The starting design was a nanobody modelled against a cupin type-2 domain-containing protein from Actinomycetes.

Target sequence: MSPIDLFDRAVHLLPDGTVESGERRMATDGGGWQLAVFHVDSDADVHAEHWEMHPASDEAVCCLRGSLRLYLRPDIAGAPETTVHLTAGTAFLVPRRRWHRFELDEPSDIMSIGLRGGTRQEPV

Starting nanobody: EVQLVESGGGLVQAGGSLRLSCVASGINVEDRMLAWYRQPPGNERDWVATISPDWTLYADSVKGRFTVSRDNAKNTLYLQMNSLEPEDTATYYCWDSDYKIWGQGTLVTVSS

Here is the predicted structure of the unmutated complex.
């Protein structure tokens, strides 16, 4: 049994405790929690011109290498955005239903853990 | 291995139309969120349009002129571009959200 290449496959954590490798599904439901790892070089790679929202779960966003900024859109019109700076070895827990987006400071490796069902996007 | 290959670019006069294709392998286009971006000469990549199973989104600069669609049988994403303007001149790329993979691009030149 060979190790899983995380830049090629996702890890799926199923409700019955089964853990398996599979295709990445970032915008549609794969039936369970998904751990996915990305190498990203530019703002376009992270689709930075869009807010994204996951209604099914909180999401852990982890920086494994590099540096990036995570923005949370305010719940109340006129309130300021929240900016979270992530560097290697740090993570932020994005609450479900919170609209968020990313911009990179430099090429980075990012890990995402969450349930992807019902994911929506809006242009900035 | 996931690959995206764009084609259909070329030279077209302002006011003309062009359809771009993005053929996917290693993934099915049917159930995925895919996008078109473009990179004008000497500039950054700009988002153009996104297609998901349930919705589509367009950048304001192309809304009403461009239409994104897919043909599941051919595993192909399309961008229909109408009423082309010189400002639409760029290399056009398709992008897959699941793997964050780009194609190699296809050049569109719009002459006045």
């Amino acid at each position: 049994m060979s190790p899983i290449d995380l830049f090629d496959r996702a890890v799926h954590l199923l409700p019955d405790g089964t853990v398996e490798s599979g295709e990445r599904r970032m915008a549609t439901d794969g039936g369970g929690w998904q751990l996915a790892v990305f190498h990203v070089d530019s703002d376009a790679d992270v689709h930075a011109e869009h807010w994204e929202m996951h209604p099914a779960s909180d999401e852990a966003v982890c920086c494994l290498r590099g540096s990036l900024r995570l923005y949370l859109r305010p719940d109340i019109a006129g309130a300021p955005e929240t900016t979270v700076h992530l560097t290697a070895g740090t993570a932020f827990l994005v609450p479900r239903r919170r609209w968020h987006r990313f911009e990179l400071d430099e090429p980075s490796d990012i890990m995402s853990i969450g349930l992807r069902g019902g994911t929506r996007q809006e242009p900035v | 291995e996931v690959q995206l290959v764009e084609s259909g670019g070329g030279l077209v006069q302002a006011g003309g139309s062009l359809r771009l294709s993005c053929v996917a392998s290693g993934i099915n286009v049917e159930d995925r969120m895919l996008a078109w971006y473009r990179q004008p000469p000497g500039n950054e990549r700009d988002w153009v349009a996104t297609i998901s199973p349930d919705w589509t989104l367009y950048a304001d600069s192309v809304k009403g002129r461009f239409t994104v669609s897919r043909d599941n049988a051919k595993n192909t994403l399309y961008l229909q571009m109408n009423s082309l303007e010189p400002e639409d001149t760029a290399t056009y790329y398709c992008w897959d959200s699941d793997y964050k993979i780009w194609g190699q691009g296809t050049l569109v030149t719009v002459s006045s």

Every structure and every effect on binding described here was computed by a predictive model rather than measured. Residues are numbered sequentially along each chain, not by an antibody scheme.

The nanobody used both its loops and its framework. Its R32 in CDR1, with D98 and Y99 in CDR3, met the target loop spanning E23 to M26. Framework residues Y37, W47 and W102 lay along the target's A44–H50 stretch, which included a short helix. The binder's M33, W55 and L57 gathered around target Q121, and its K100 rested on target F38.

## Candidate 1: D31N and D98Y

Binder D31, in CDR1, only grazed target R25 and T28, while D98 lay against target R24 and R25 and hydrogen-bonded to the M26 backbone. Together, D31N and D98Y were predicted to impair binding severely. No reliable pose emerged, so the contacts could not explain the loss, and neither substitution could be blamed alone.

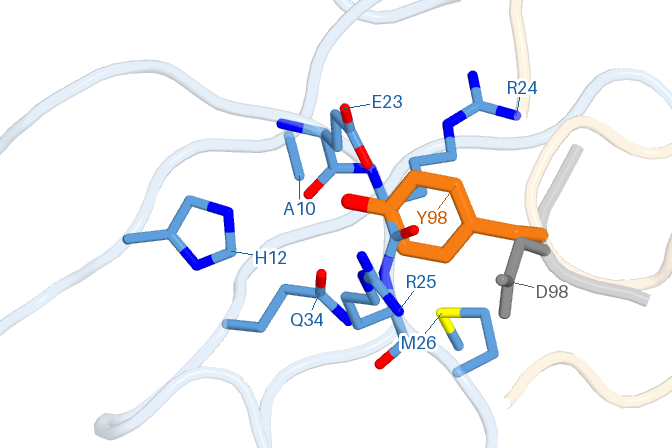
D98Y overlaid on the earlier pose near target A10, H12, E23–M26 and Q34, with the old side chain gray, the new one orange and target residues blue. In every panel, a dashed line is a polar contact in that particular model; the text follows the consensus of the predictions, so the two can differ.

## Candidate 2: N28T and T50S

N28T changed a CDR1 residue with no consistent target contact, and T50S a CDR2 residue that brushed target H47 and H50. Predicted affinity was higher, and this candidate became the current lead. T28 still had no steady partner, and S50 grazed only H47. Binder W47 gained packing against target H47, while binder R32 lost its packing on target R25. Removing a methyl group may have let the framework settle, though the two substitutions were not tested separately.

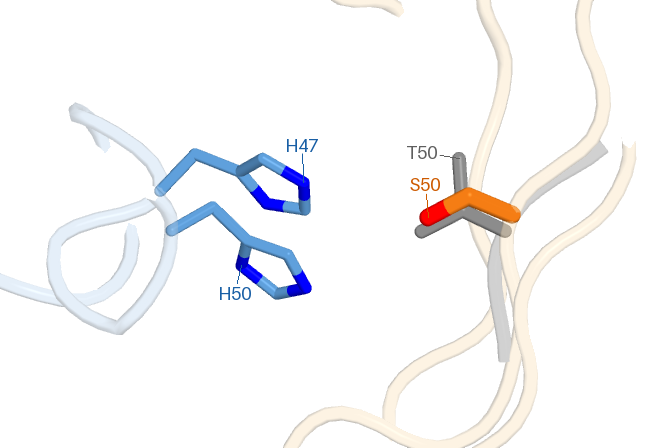
T50S beside target H47 and H50.

## Candidate 3: Y99W

Y99W enlarged a CDR3 residue that lay against target R24 and hydrogen-bonded to its backbone. The modelled interface deteriorated. Tryptophan touched target D8 and E23 as well as R24, and bonded to R24 through its own backbone. The larger ring perhaps fitted this charged patch less well despite its wider reach.

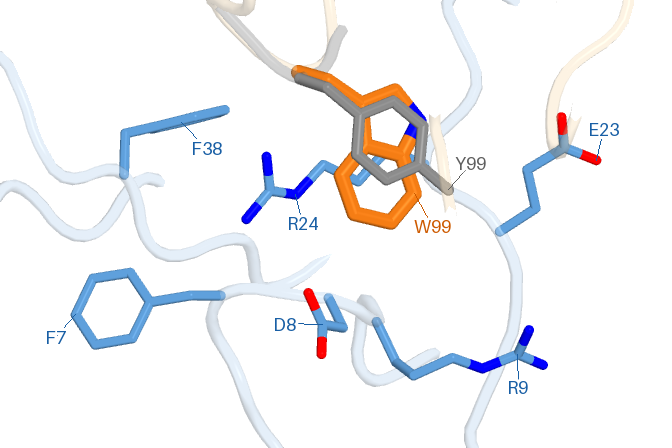
Y99W among target F7, D8, R9, E23, R24 and F38.

## Candidate 4: D31T

In the current lead, D31 made only glancing contact with target M26. D31T was predicted to impair binding. Threonine kept the same faint contact, so the cause was unclear, although lost charge near target R25 or an altered loop shape could have contributed.

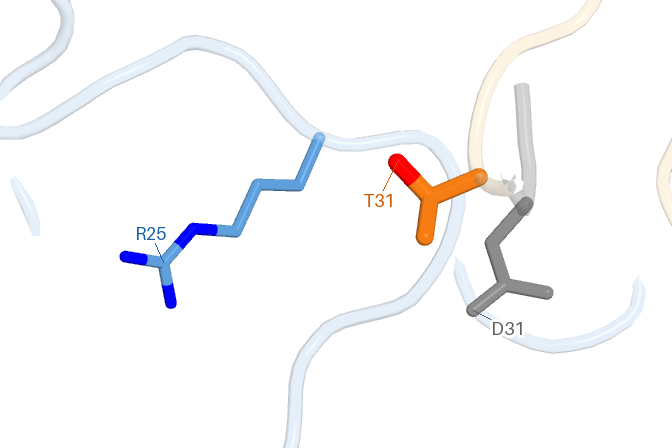
D31T beside target R25.

## Candidate 5: A35T

A35T added bulk at the end of CDR1, where alanine lightly touched target H47. Predicted affinity was much lower. The contacts were unchanged and offered no explanation; possibly a branched side chain found too little room.

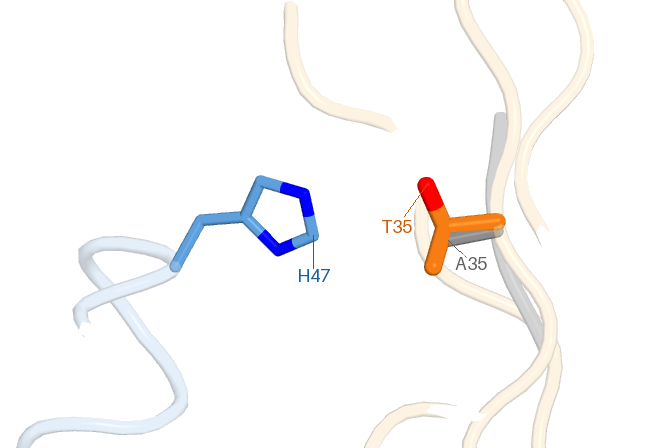
A35T beside target H47.

## Candidate 6: D31K and S52T

D31K in CDR1 and S52T in CDR2 replaced residues that each skimmed target M26. The modelled interface deteriorated sharply, and the nanobody could not be placed with confidence. Lysine might have been repelled by target R25, but its effect could not be separated from that of S52T.

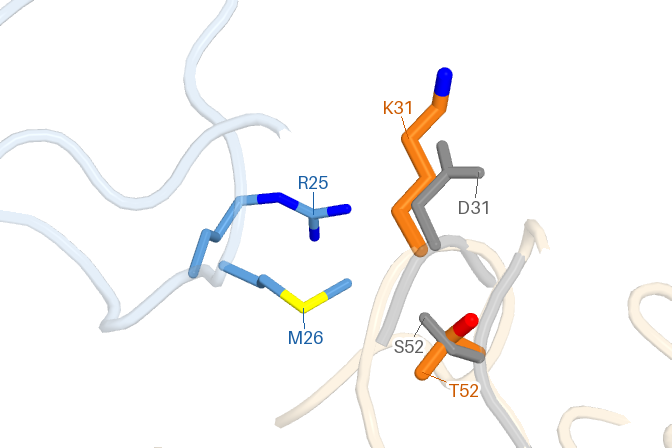
D31K and S52T overlaid on the earlier pose near target R25 and M26.

## Candidate 7: R32L

R32L removed a CDR1 arginine that formed a salt bridge with target E23 and a hydrogen bond to the R24 backbone. It was predicted to impair binding greatly. Leucine merely brushed target R24 and R25, and binder L57 lost contact with target P123. New links from binder D31 to target M26 and from binder D98 to target R116 did not compensate. A bulky hydrophobic group was probably ill suited to these polar surroundings.

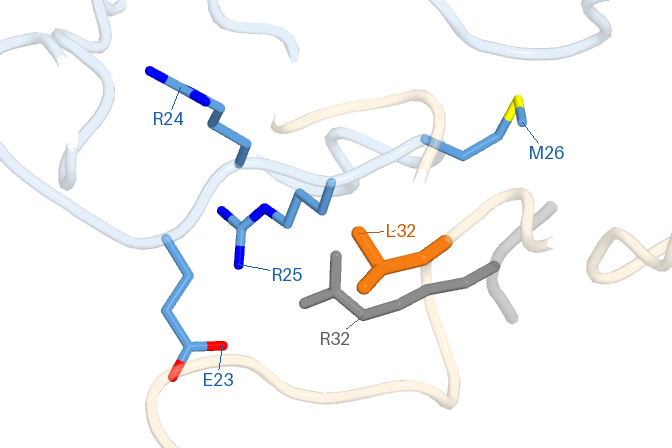
R32L beside target E23, R24, R25 and M26.

## Candidate 8: D98L

D98L replaced the CDR3 aspartate that rested on target R24 and R25 and bonded to the M26 backbone. The modelled interface improved, and the substitution joined the current lead. Leucine gave up that bond but packed against all three residues, while its backbone hydrogen-bonded to R24. Methionine and the aliphatic stems of arginines offer nonpolar surface, which likely suited leucine despite the nearby positive charges.

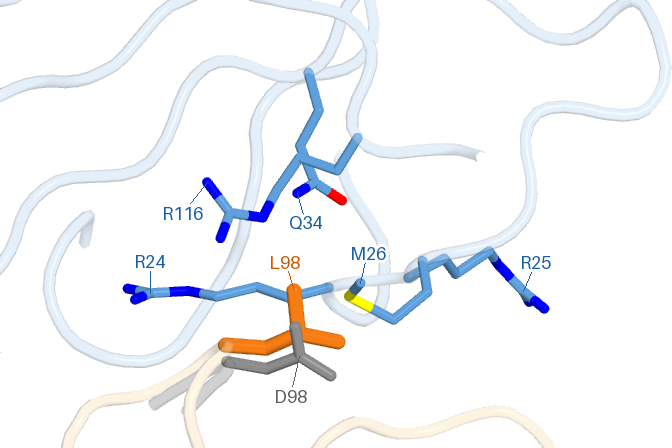
D98L among target R24, R25, M26, Q34 and R116.

## Candidate 9: I27L and R32S

Both substitutions lay in CDR1: I27L at a residue that scarcely reached target E23, and R32S at the arginine bonded to target E23 and R24. Predicted affinity was higher, and both were carried forward. L27 still grazed E23, and S32 only skimmed target M26. However, binder T28 now hydrogen-bonded to E23, and binder D31 lay against target R25 and paired backbone to backbone with M26. Packing of binder Y37 on target A44 and binder L57 on target P123 was lost. The small serine plausibly let neighbouring residues settle against the target loop, outweighing the lost salt bridge.

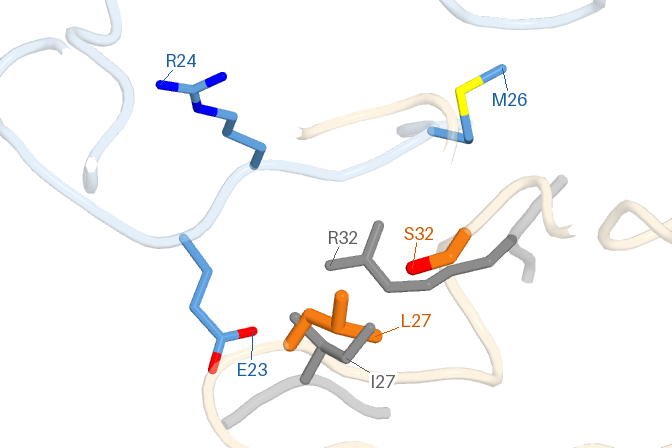
R32S and I27L near target E23, R24 and M26.

## Candidate 10: M33I and K100N

M33I altered a CDR1 residue lying against target M26 and Q121, and K100N a CDR3 residue spanning target F38, V40 and V46. The pair was predicted to impair binding. I33 exchanged Q121 for target T119. N100 kept F38 and bonded to the backbone of target D45, but left both valines. Binder W47, P53 and W95 also lost contacts. Reduced nonpolar packing was a likely cause, with either substitution possibly responsible.

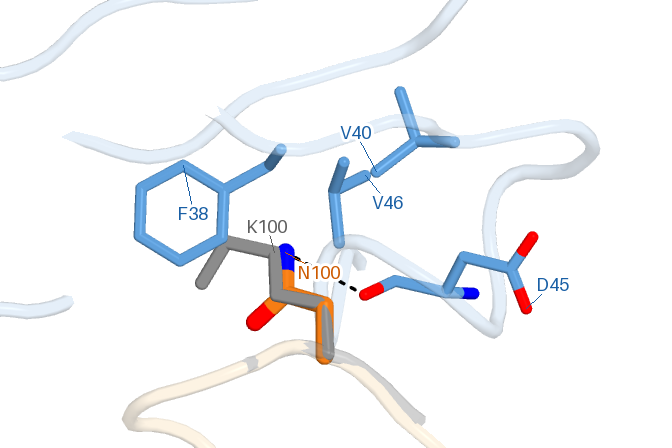
K100N among target F38, V40, D45 and V46.

## Candidate 11: Y99H

Y99H put a smaller ring in place of the tyrosine that held target R24 through packing and a hydrogen bond to its backbone. Predicted affinity was lower. Histidine still rested on R24 but bonded to the backbone of target D8 instead. Taken with Y99W, this suggested that tyrosine's size and bonding geometry best matched the site.

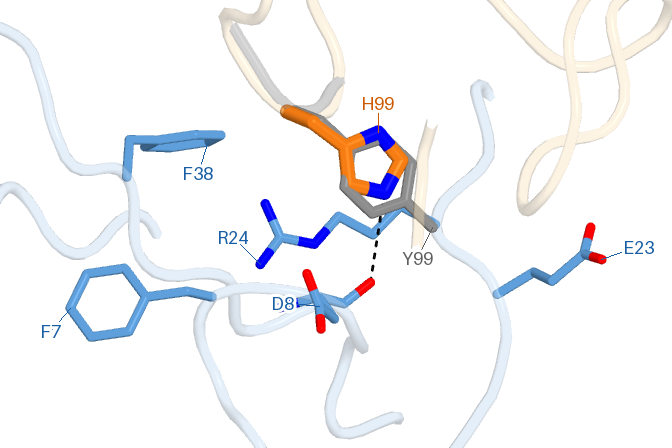
Y99H among target F7, D8, E23, R24 and F38.

## Candidate 12: L98V

L98V shortened the CDR3 side chain nestled against target R24, R25 and M26. The modelled interface deteriorated markedly. Valine touched the same residues, but its backbone made no bond to R24, and binder P53 lost contact with M26. A shorter side chain, branched next to the backbone, may have shifted how the loop sat.

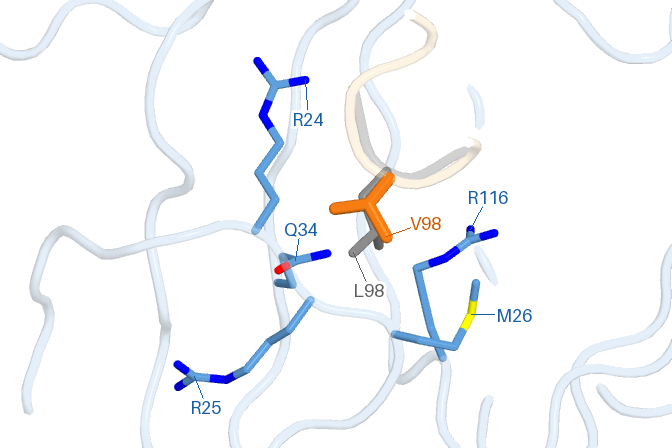
L98V among target R24, R25, M26, Q34 and R116.

## Candidate 13: L98I

L98I moved the branch point of the same leucine, on target R24–M26, without changing its size. It was predicted to impair binding, though less than valine. Isoleucine retained both the packing and the backbone bond to R24, so the difference presumably lay in finer details of shape.

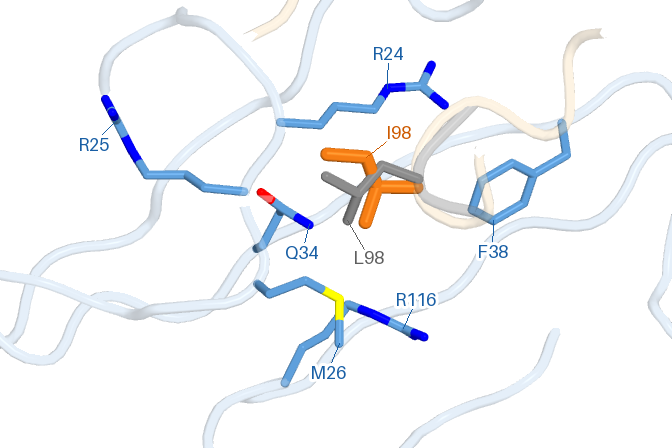
L98I among target R24, R25, M26, Q34, F38 and R116.

## Candidate 14: W55I and K100R

W55I removed a CDR2 ring that covered target R120 and Q121 and bonded to the T119 backbone, while K100R replaced the lysine on target F38, V40 and V46. Predicted affinity was lower. I55 hardly reached R120. R100 kept F38 and V40, bonded to the V46 backbone and formed a salt bridge with target E52, but approached the like charge of target R116. Lost aromatic packing, repulsion or both may have outweighed the new bonds.

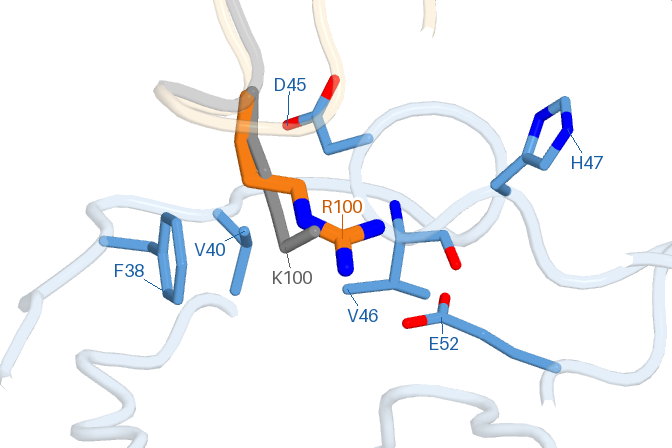
K100R among target F38, V40, D45, V46, H47 and E52.

## Candidate 15: L57W and S97T

L57W enlarged a CDR2 residue resting on target Q121, and S97T a CDR3 residue in faint contact with target M26 and F38. The modelled interface deteriorated. W57 hydrogen-bonded to target H50 and packed against H50, Q121 and P123, while T97 bonded to Q121. Yet binder W47, P53 and W55 lost their respective links to target H47, M26 and T119. The added bulk seemed to create contacts at its neighbours' expense.

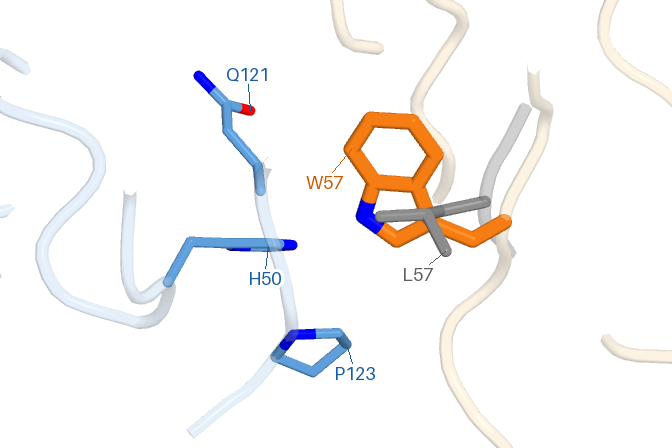
L57W beside target H50, Q121 and P123.

## Candidate 16: L27I

L27I restored the original CDR1 residue where leucine only grazed target E23. Predicted affinity was essentially unchanged, and the current lead was kept. Isoleucine grazed E23 too, and binder Y99 gained contact with target D8. This reversal pointed to R32S as the source of the gain in candidate 9.

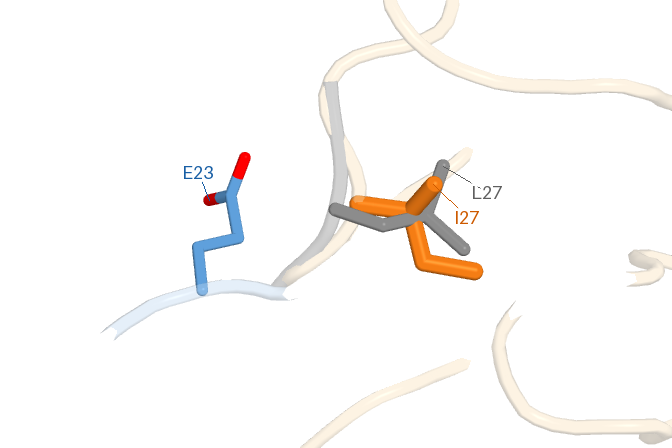
L27I beside target E23.

## The resulting design

Candidate 9 was the best overall, carrying I27L, N28T, R32S, T50S and D98L. Its interface was modelled with confidence, and its predicted affinity was much higher than that of the starting design.

Final sequence: EVQLVESGGGLVQAGGSLRLSCVASGLTVEDSMLAWYRQPPGNERDWVASISPDWTLYADSVKGRFTVSRDNAKNTLYLQMNSLEPEDTATYYCWDSLYKIWGQGTLVTVSS

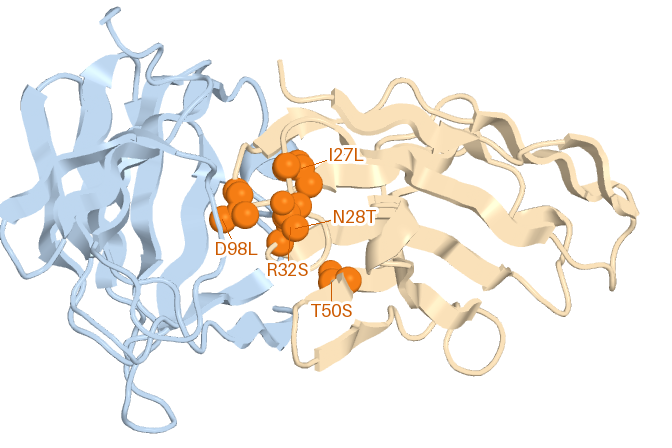
The final complex, with the target pale blue, the binder pale orange and side chains differing from the start as orange spheres.

Against the target's E23–M26 loop, the predictions favored close fit and backbone hydrogen bonds. On the binder this meant leucine at 98, tyrosine at 99, aspartate at 31 and a small serine at 32, with T28 bonding to target E23. The binder's aromatic Y37, W47, W95 and W102 covered the target's A44–H50 stretch, although they were never varied. Its M33, W55 and L57 supplied nonpolar packing around target Q121, and the long chain of its K100 spanned target F38, V40 and V46; these preferences rested only on paired substitutions.

The predictions disfavored side chains branched next to the backbone at binder positions 31, 35 and 98, leucine at 32, and tryptophan or histidine at 99. Extra bulk or a new salt bridge brought no predicted benefit where established contacts were lost along the way.